Mutating a nanobody against a bacterial RNA polymerase sigma factor

The target was a bacterial RNA polymerase sigma factor: MSKGHEKEKGNLNPDNTRQYDADSFNRLVLENQEKIYSLFRRMVASHDEADDLTQETFIKVYKNLSKFRRESAPFTWIYRIAVNTGINYLRRQKARQYIGLDSANLKSGDDVNHNSELTNRLLQKALKKISPKQQMVIILRSYQGLPFKEVANIMESTENAAKVNFSHALKSLKRVLENMGASYESM

The starting nanobody, numbered sequentially along its chain, was: QVQLQESGGGLVQAGGSLRLSCAASERISSFKAMGWFRQAPGREREFLAQITWKDDITYYAESVKDRTTISRDNAKNTVYLEMNNLNADDTGIYFCAAGKRRFSSKPDAYAYWGQGTQVTVSS

This is the structural model for those sequences.
Amino acid sequence: MSKGHEKEKGNLNPDNTRQYDADSFNRLVLENQEKIYSLFRRMVASHDEADDLTQETFIKVYKNLSKFRRESAPFTWIYRIAVNTGINYLRRQKARQYIGLDSANLKSGDDVNHNSELTNRLLQKALKKISPKQQMVIILRSYQGLPFKEVANIMESTENAAKVNFSHALKSLKRVLENMGASYESM
Amino acid sequence: QVQLQESGGGLVQAGGSLRLSCAASERISSFKAMGWFRQAPGREREFLAQITWKDDITYYAESVKDRTTISRDNAKNTVYLEMNNLNADDTGIYFCAAGKRRFSSKPDAYAYWGQGTQVTVSS
Repeated sequence: MSKGHEKEKGNLNPDNTRQYDADSFNRLVLENQEKIYSLFRRMVASHDEADDLTQETFIKVYKNLSKFRRESAPFTWIYRIAVNTGINYLRRQKARQYIGLDSANLKSGDDVNHNSELTNRLLQKALKKISPKQQMVIILRSYQGLPFKEVANIMESTENAAKVNFSHALKSLKRVLENMGASYESM
Repeated sequence: QVQLQESGGGLVQAGGSLRLSCAASERISSFKAMGWFRQAPGREREFLAQITWKDDITYYAESVKDRTTISRDNAKNTVYLEMNNLNADDTGIYFCAAGKRRFSSKPDAYAYWGQGTQVTVSS
């Protein structure tokens, strides 16, 4: 039986993606791995945390390829998984800190380097002080450079809500930066 | 410290196949993924394939995915690369690499490298 794979696409919803699944996963990793890792590095403190979240994201992509073959553009779909994974992680971390499980990691050493390196560290610290959803909107829009329509699709909101959420997130970030003695306006 | 040793290189006829092995030291649990790269004369190292250690998830460079397989042997701490339908463009030094970062095709994500094994494809 040698039905053309094109004809099976027309007849079978998830099963038409079997050869798609192998090629799709390979291509999705190659095209997105650094973007997803970079997204998490701006959300979490360590390389190991970002790597684990990246792995969790692509394991979820791998396990669900047959179910999601045409839900959205592959880019949007991967980013939804990554965003949900990252937000859930941060909420679990805040819950742990709230009940006192790991409040002991602290103090920051002072490392005064170049002005640009200091500015980047202040931004990373400030990003971690706003809500996970606000962090994500800023990361997707400002650091990943995505248009608001795409941010809205990833965050599962309307385009207008994404614009409003971004504006609120910037105001929150500015307030945090001002409390740290830095101006955010030059961003 | 992890040490990686490649074997299985040599002269191969065009249209033939290669099977490379990469043995890792007994400290395999210290890294999360292993991969294969190659370097042709005058070119940069090129990613070929990666396998994640615990979950055995594989992925491949687009240029070789149709004729390349990465696999591992749980008992031997060994990773294999098979490549079929070789041609002259496949000539080069093949490197095994290991790192703590999964799902990366960039050489700088790999902390441990073997010495490489020469593969030469003749017509």

All structures here were predicted, and every verdict on binding was computed from them rather than measured.

The first variant put F103→L and S104→D into CDR3 of the starting template, and was computed to be strongly unfavorable. F103 had nestled among target F25, V29, Q55 and F58, while the S104 backbone hydrogen-bonded to target Q33. The variant had no reliable pose. Leucine may have underfilled that patch, or aspartate may have been repelled by target E34.

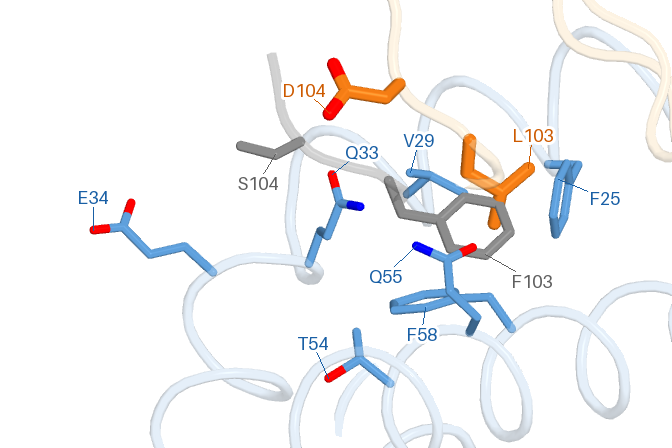
F103→L and S104→D near target F25, V29, Q33 and F58, with old side chains in gray, new ones in orange and target residues in blue. Here and below, any dashes link polar atoms that lie close in one sampled model; the text counts only contacts that most of the models share.

With Y59→T and S105→E, predicted binding was greatly reduced. Y59 in CDR2 had covered target N26, V29 and L30, and S105 in CDR3 had hydrogen-bonded to target Q33. Docking became uncertain, perhaps because threonine offered less surface or glutamate was too long to replace serine.

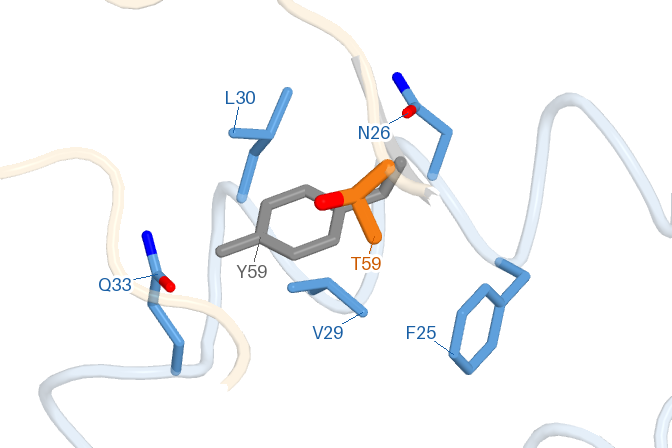
Y59→T, overlaid on the template's pose, near target N26, V29 and L30.

The calculation disfavored R101→S with S105→T. In CDR3, R101 had formed a salt bridge with target E34 and leaned on target Y37 and D51. Serine supplies neither the charge nor the reach, which may explain why no convincing complex emerged.

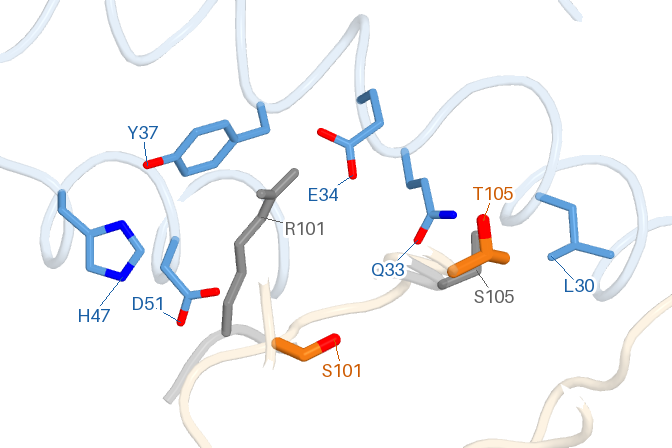
R101→S and S105→T, overlaid on the template's pose, near target Q33, E34, Y37 and D51.

Pairing S105→T with D108→E was predicted to be deleterious. The nanobody could not be placed with confidence. D108 in CDR3 had made no consistent contact, so suspicion fell on threonine's extra methyl group beside target Q33, although that mutation was never tested alone.

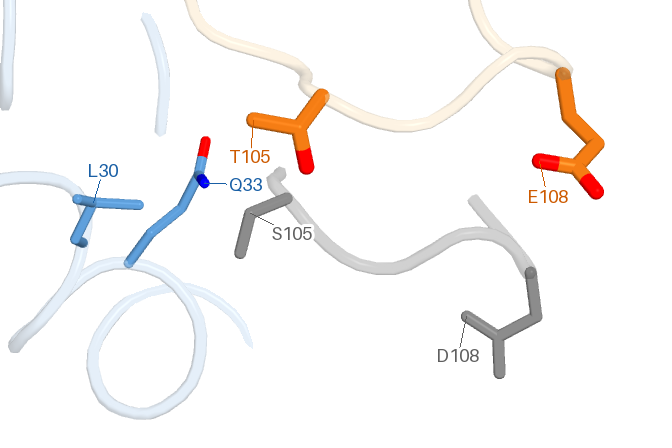
S105→T and D108→E, shown with target L30 and Q33.

A variant carrying R102→Y and K106→F in CDR3 scored below the template. R102 had formed salt bridges with target D51 and D52 and a hydrogen bond with target Q55, while K106 rested against target E34. The new pose was unresolved, plausibly because two positive charges had been removed from an acidic neighborhood.

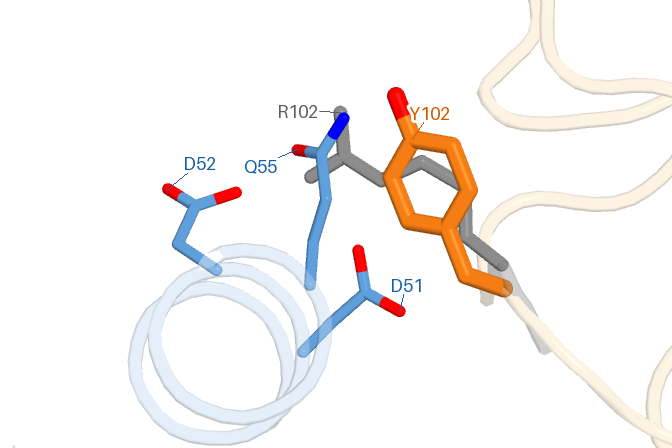
R102→Y, overlaid on the template's pose, near target D51, D52 and Q55.

R102→K with S105→G was computed to be unfavorable. No dependable pose remained. Lysine kept the charge but may not have reproduced arginine's bonds to target D51, D52 and Q55, and glycine removed the hydroxyl available to target Q33.

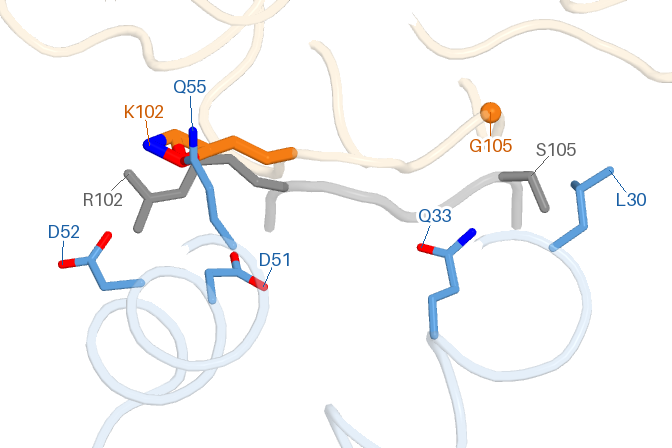
R102→K and S105→G near target Q33, D51, D52 and Q55.

K32→S and R101→L together reduced predicted binding. K32 in CDR1 had paired with target D51 and D52, and R101 with target E34. Neither replacement can form a salt bridge, a likely reason the variant found no clear placement.

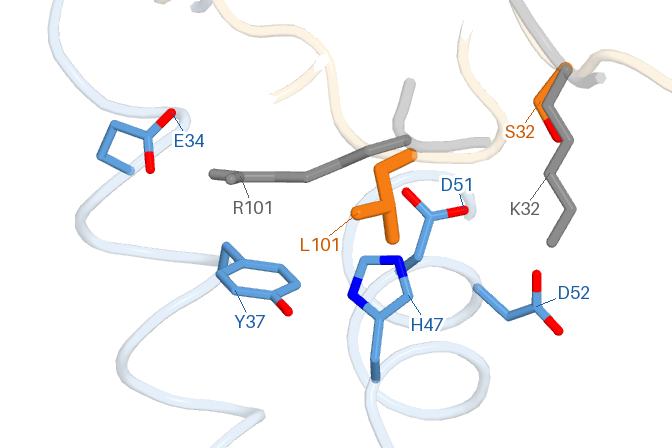
K32→S and R101→L, overlaid on the template's pose, near target E34, Y37, D51 and D52.

The CDR2 mutations T58→S and Y59→D were heavily disfavored by the calculation. T58 had only grazed target F25, so the larger cost probably came from swapping the Y59 ring for a charge beside the target's hydrophobic V29 and L30. The modelled complex was too uncertain to confirm this.

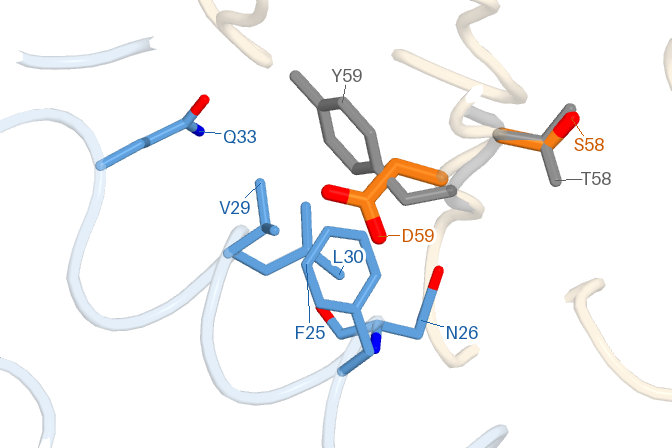
T58→S and Y59→D, overlaid on the template's pose, near target F25, V29 and L30.

D55→T and Y59→L, both in CDR2, were predicted to be highly beneficial, and this variant became the template. D55 had only brushed target Q55 and I59, whereas threonine packed against I59. Leucine retained contact with target N26 and V29, though not L30, and nanobody I57 lost its contact with target Y62. An uncharged, methyl-bearing residue plausibly suited target I59 better than aspartate, but the two mutations' contributions could not be separated.

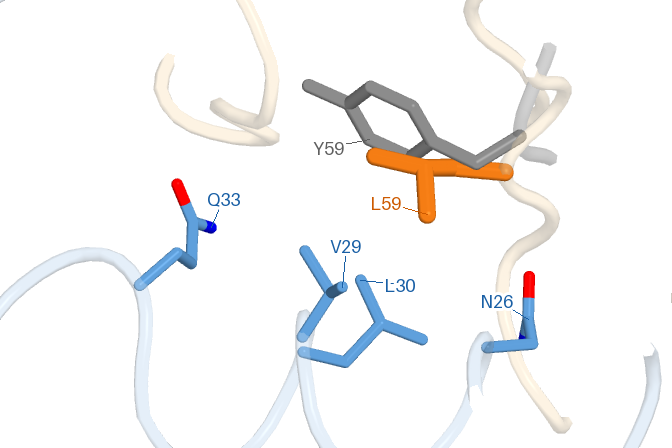
Y59→L near target N26, V29, L30 and Q33.

After K100→R and D108→S in CDR3, predicted binding was essentially unchanged, and the template was retained. There, K100 had lain against target H47 and made a backbone hydrogen bond to it, whereas arginine only skimmed target D51. Position 108 still had no regular partner. Nanobody R102 gained packing against target D51, possibly offsetting the loss.

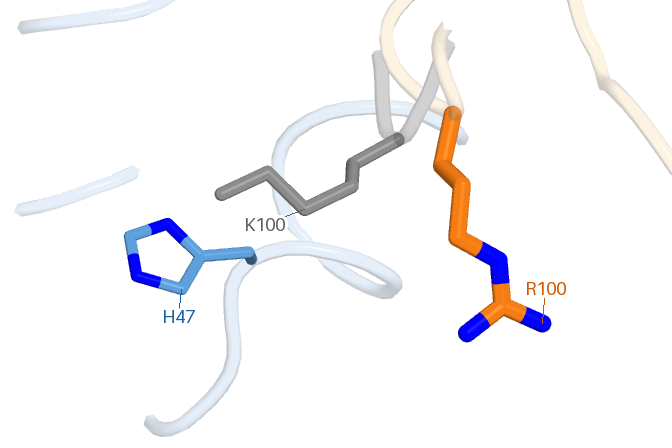
K100→R, shown with target H47.

The calculation favored K32→R with W53→M, and both were carried forward. In the template, K32 had formed salt bridges with target D48 and D51. Arginine packed against both and bridged to target D51 and D52, suggesting that its broad charged tip suited this acidic cluster. Nanobody E62 also gained contact with target L30. Neither tryptophan nor methionine at CDR2 position 53 touched the target consistently, so the contacts did not reveal that mutation's role.

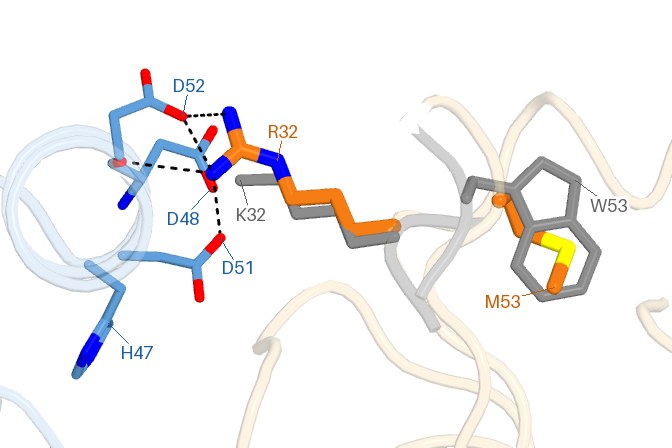
K32→R and W53→M, shown with target H47, D48, D51 and D52.

Combining R102→F and K106→A gave a variant that scored below the template. Phenylalanine kept the backbone hydrogen bond to target D51 and lay against target D51 and Q55, but arginine's salt bridges and its hydrogen bond to Q55 were gone. Alanine hardly reached target E34. Packing apparently could not make up for the lost charges and polar bonds.

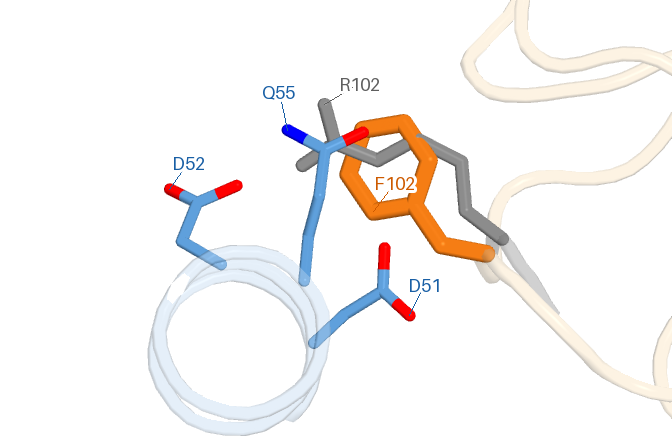
R102→F near target D51, D52 and Q55.

T52→V and the reversion L59→Y, both in CDR2, improved predicted binding and gave a new template. T52 had lacked a stable contact, and valine only lightly touched target Q55. Leucine had by then been resting on target N26, V29 and L30; tyrosine kept the latter two and added a hydrogen bond to target Q33, which leucine's side chain cannot make.

Elsewhere, the nanobody's F103 backbone gained a bond to target Q33, its I57 regained target Y62, and its R101 packed against target D51. These gains seem to have outweighed the loss of links from nanobody R32 to target D52 and from nanobody E62 to target N26 and R27, though neither mutation could be credited alone.

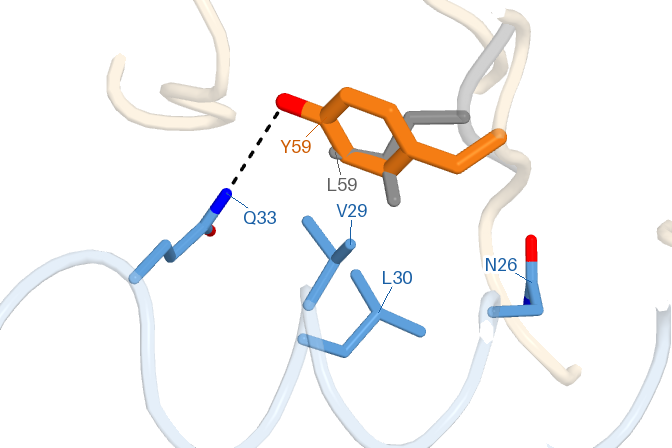
L59→Y near target N26, V29, L30 and Q33.

T55→G with R101→I was predicted to be severely deleterious. The variant lacked a trustworthy pose. Glycine left no side chain to meet target I59, and isoleucine could not replace the salt bridge to target E34, so either loss may have mattered.

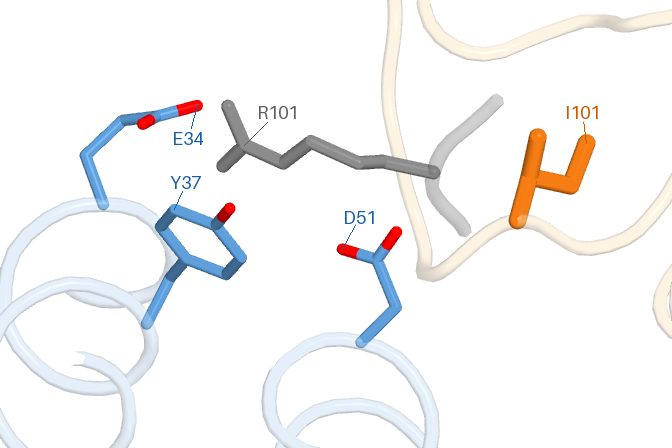
R101→I near target E34, Y37 and D51.

The variant with T58→G and S105→T scored far below the template. Glycine gave up a faint contact with target F25. S105 had hydrogen-bonded to target Q33 through both backbone and side chain, but threonine merely brushed target L30 and Q33. Nanobody Y59 and F103 also lost their bonds to Q33, although nanobody R32 recovered its salt bridge to target D52. A bulkier residue at 105, or a more flexible CDR2, may have unsettled the whole network around target Q33.

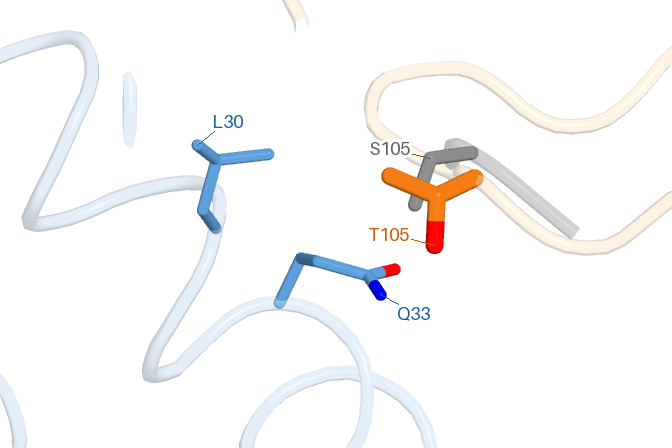
S105→T near target L30 and Q33.

F103→Q with S105→T sharply reduced predicted binding. No credible pose was found. Glutamine put a polar group where the ring had met target F25, V29 and F58, probably compounding any disturbance from threonine at target Q33.

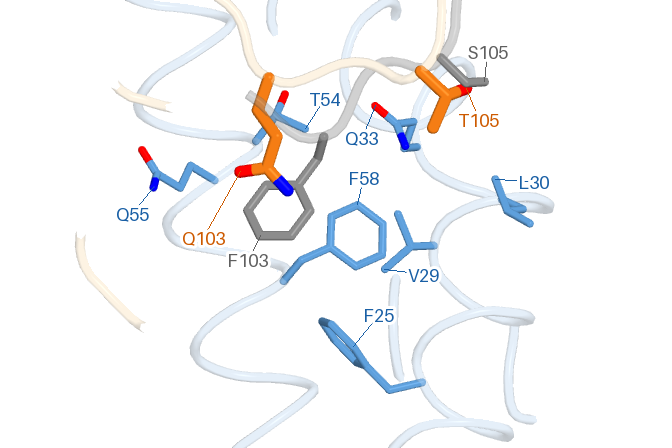
F103→Q and S105→T near target F25, V29, Q33 and F58.

The best design carried K32→R, T52→V, W53→M and D55→T, with Y59 restored. It scored far above the starting nanobody and had a confidently predicted interface.

Its sequence was: QVQLQESGGGLVQAGGSLRLSCAASERISSFRAMGWFRQAPGREREFLAQIVMKTDITYYAESVKDRTTISRDNAKNTVYLEMNNLNADDTGIYFCAAGKRRFSSKPDAYAYWGQGTQVTVSS

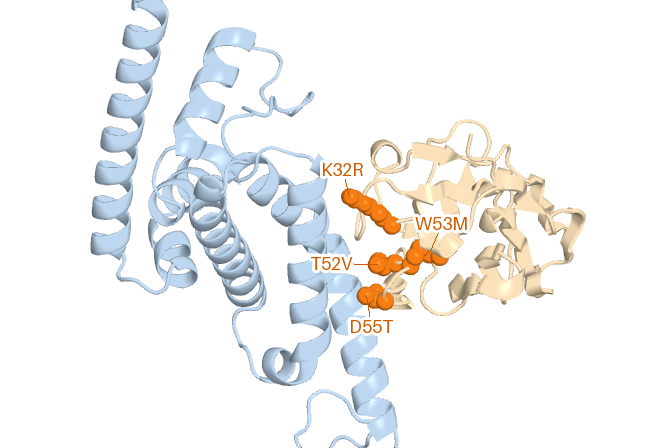
The final complex, with the target in pale blue, the nanobody in pale orange and side chains that differ from the start as orange spheres.

Overall, the predictions favored positive charge facing the target's acidic residues: nanobody R32 and R102 at the target's D48, D51 and D52 cluster, and nanobody R101 and K106 at target E34. They also favored nonpolar cover for the target's hydrophobic surface, with F103 against target F25, V29 and F58, I57 against target F25 and Y62, and an uncharged T55 against target I59. Nanobody position 59 accepted leucine or tyrosine beside target V29, and tyrosine joined S105 and the F103 backbone in hydrogen bonding to target Q33.

Because every mutation came paired with another, the lessons for single positions are inferences. Still, the predictions argued against replacing the nanobody's arginines at 101 and 102, removing the ring at 103, putting a short polar or acidic residue at 59, or exchanging the small serine at 105, even for threonine.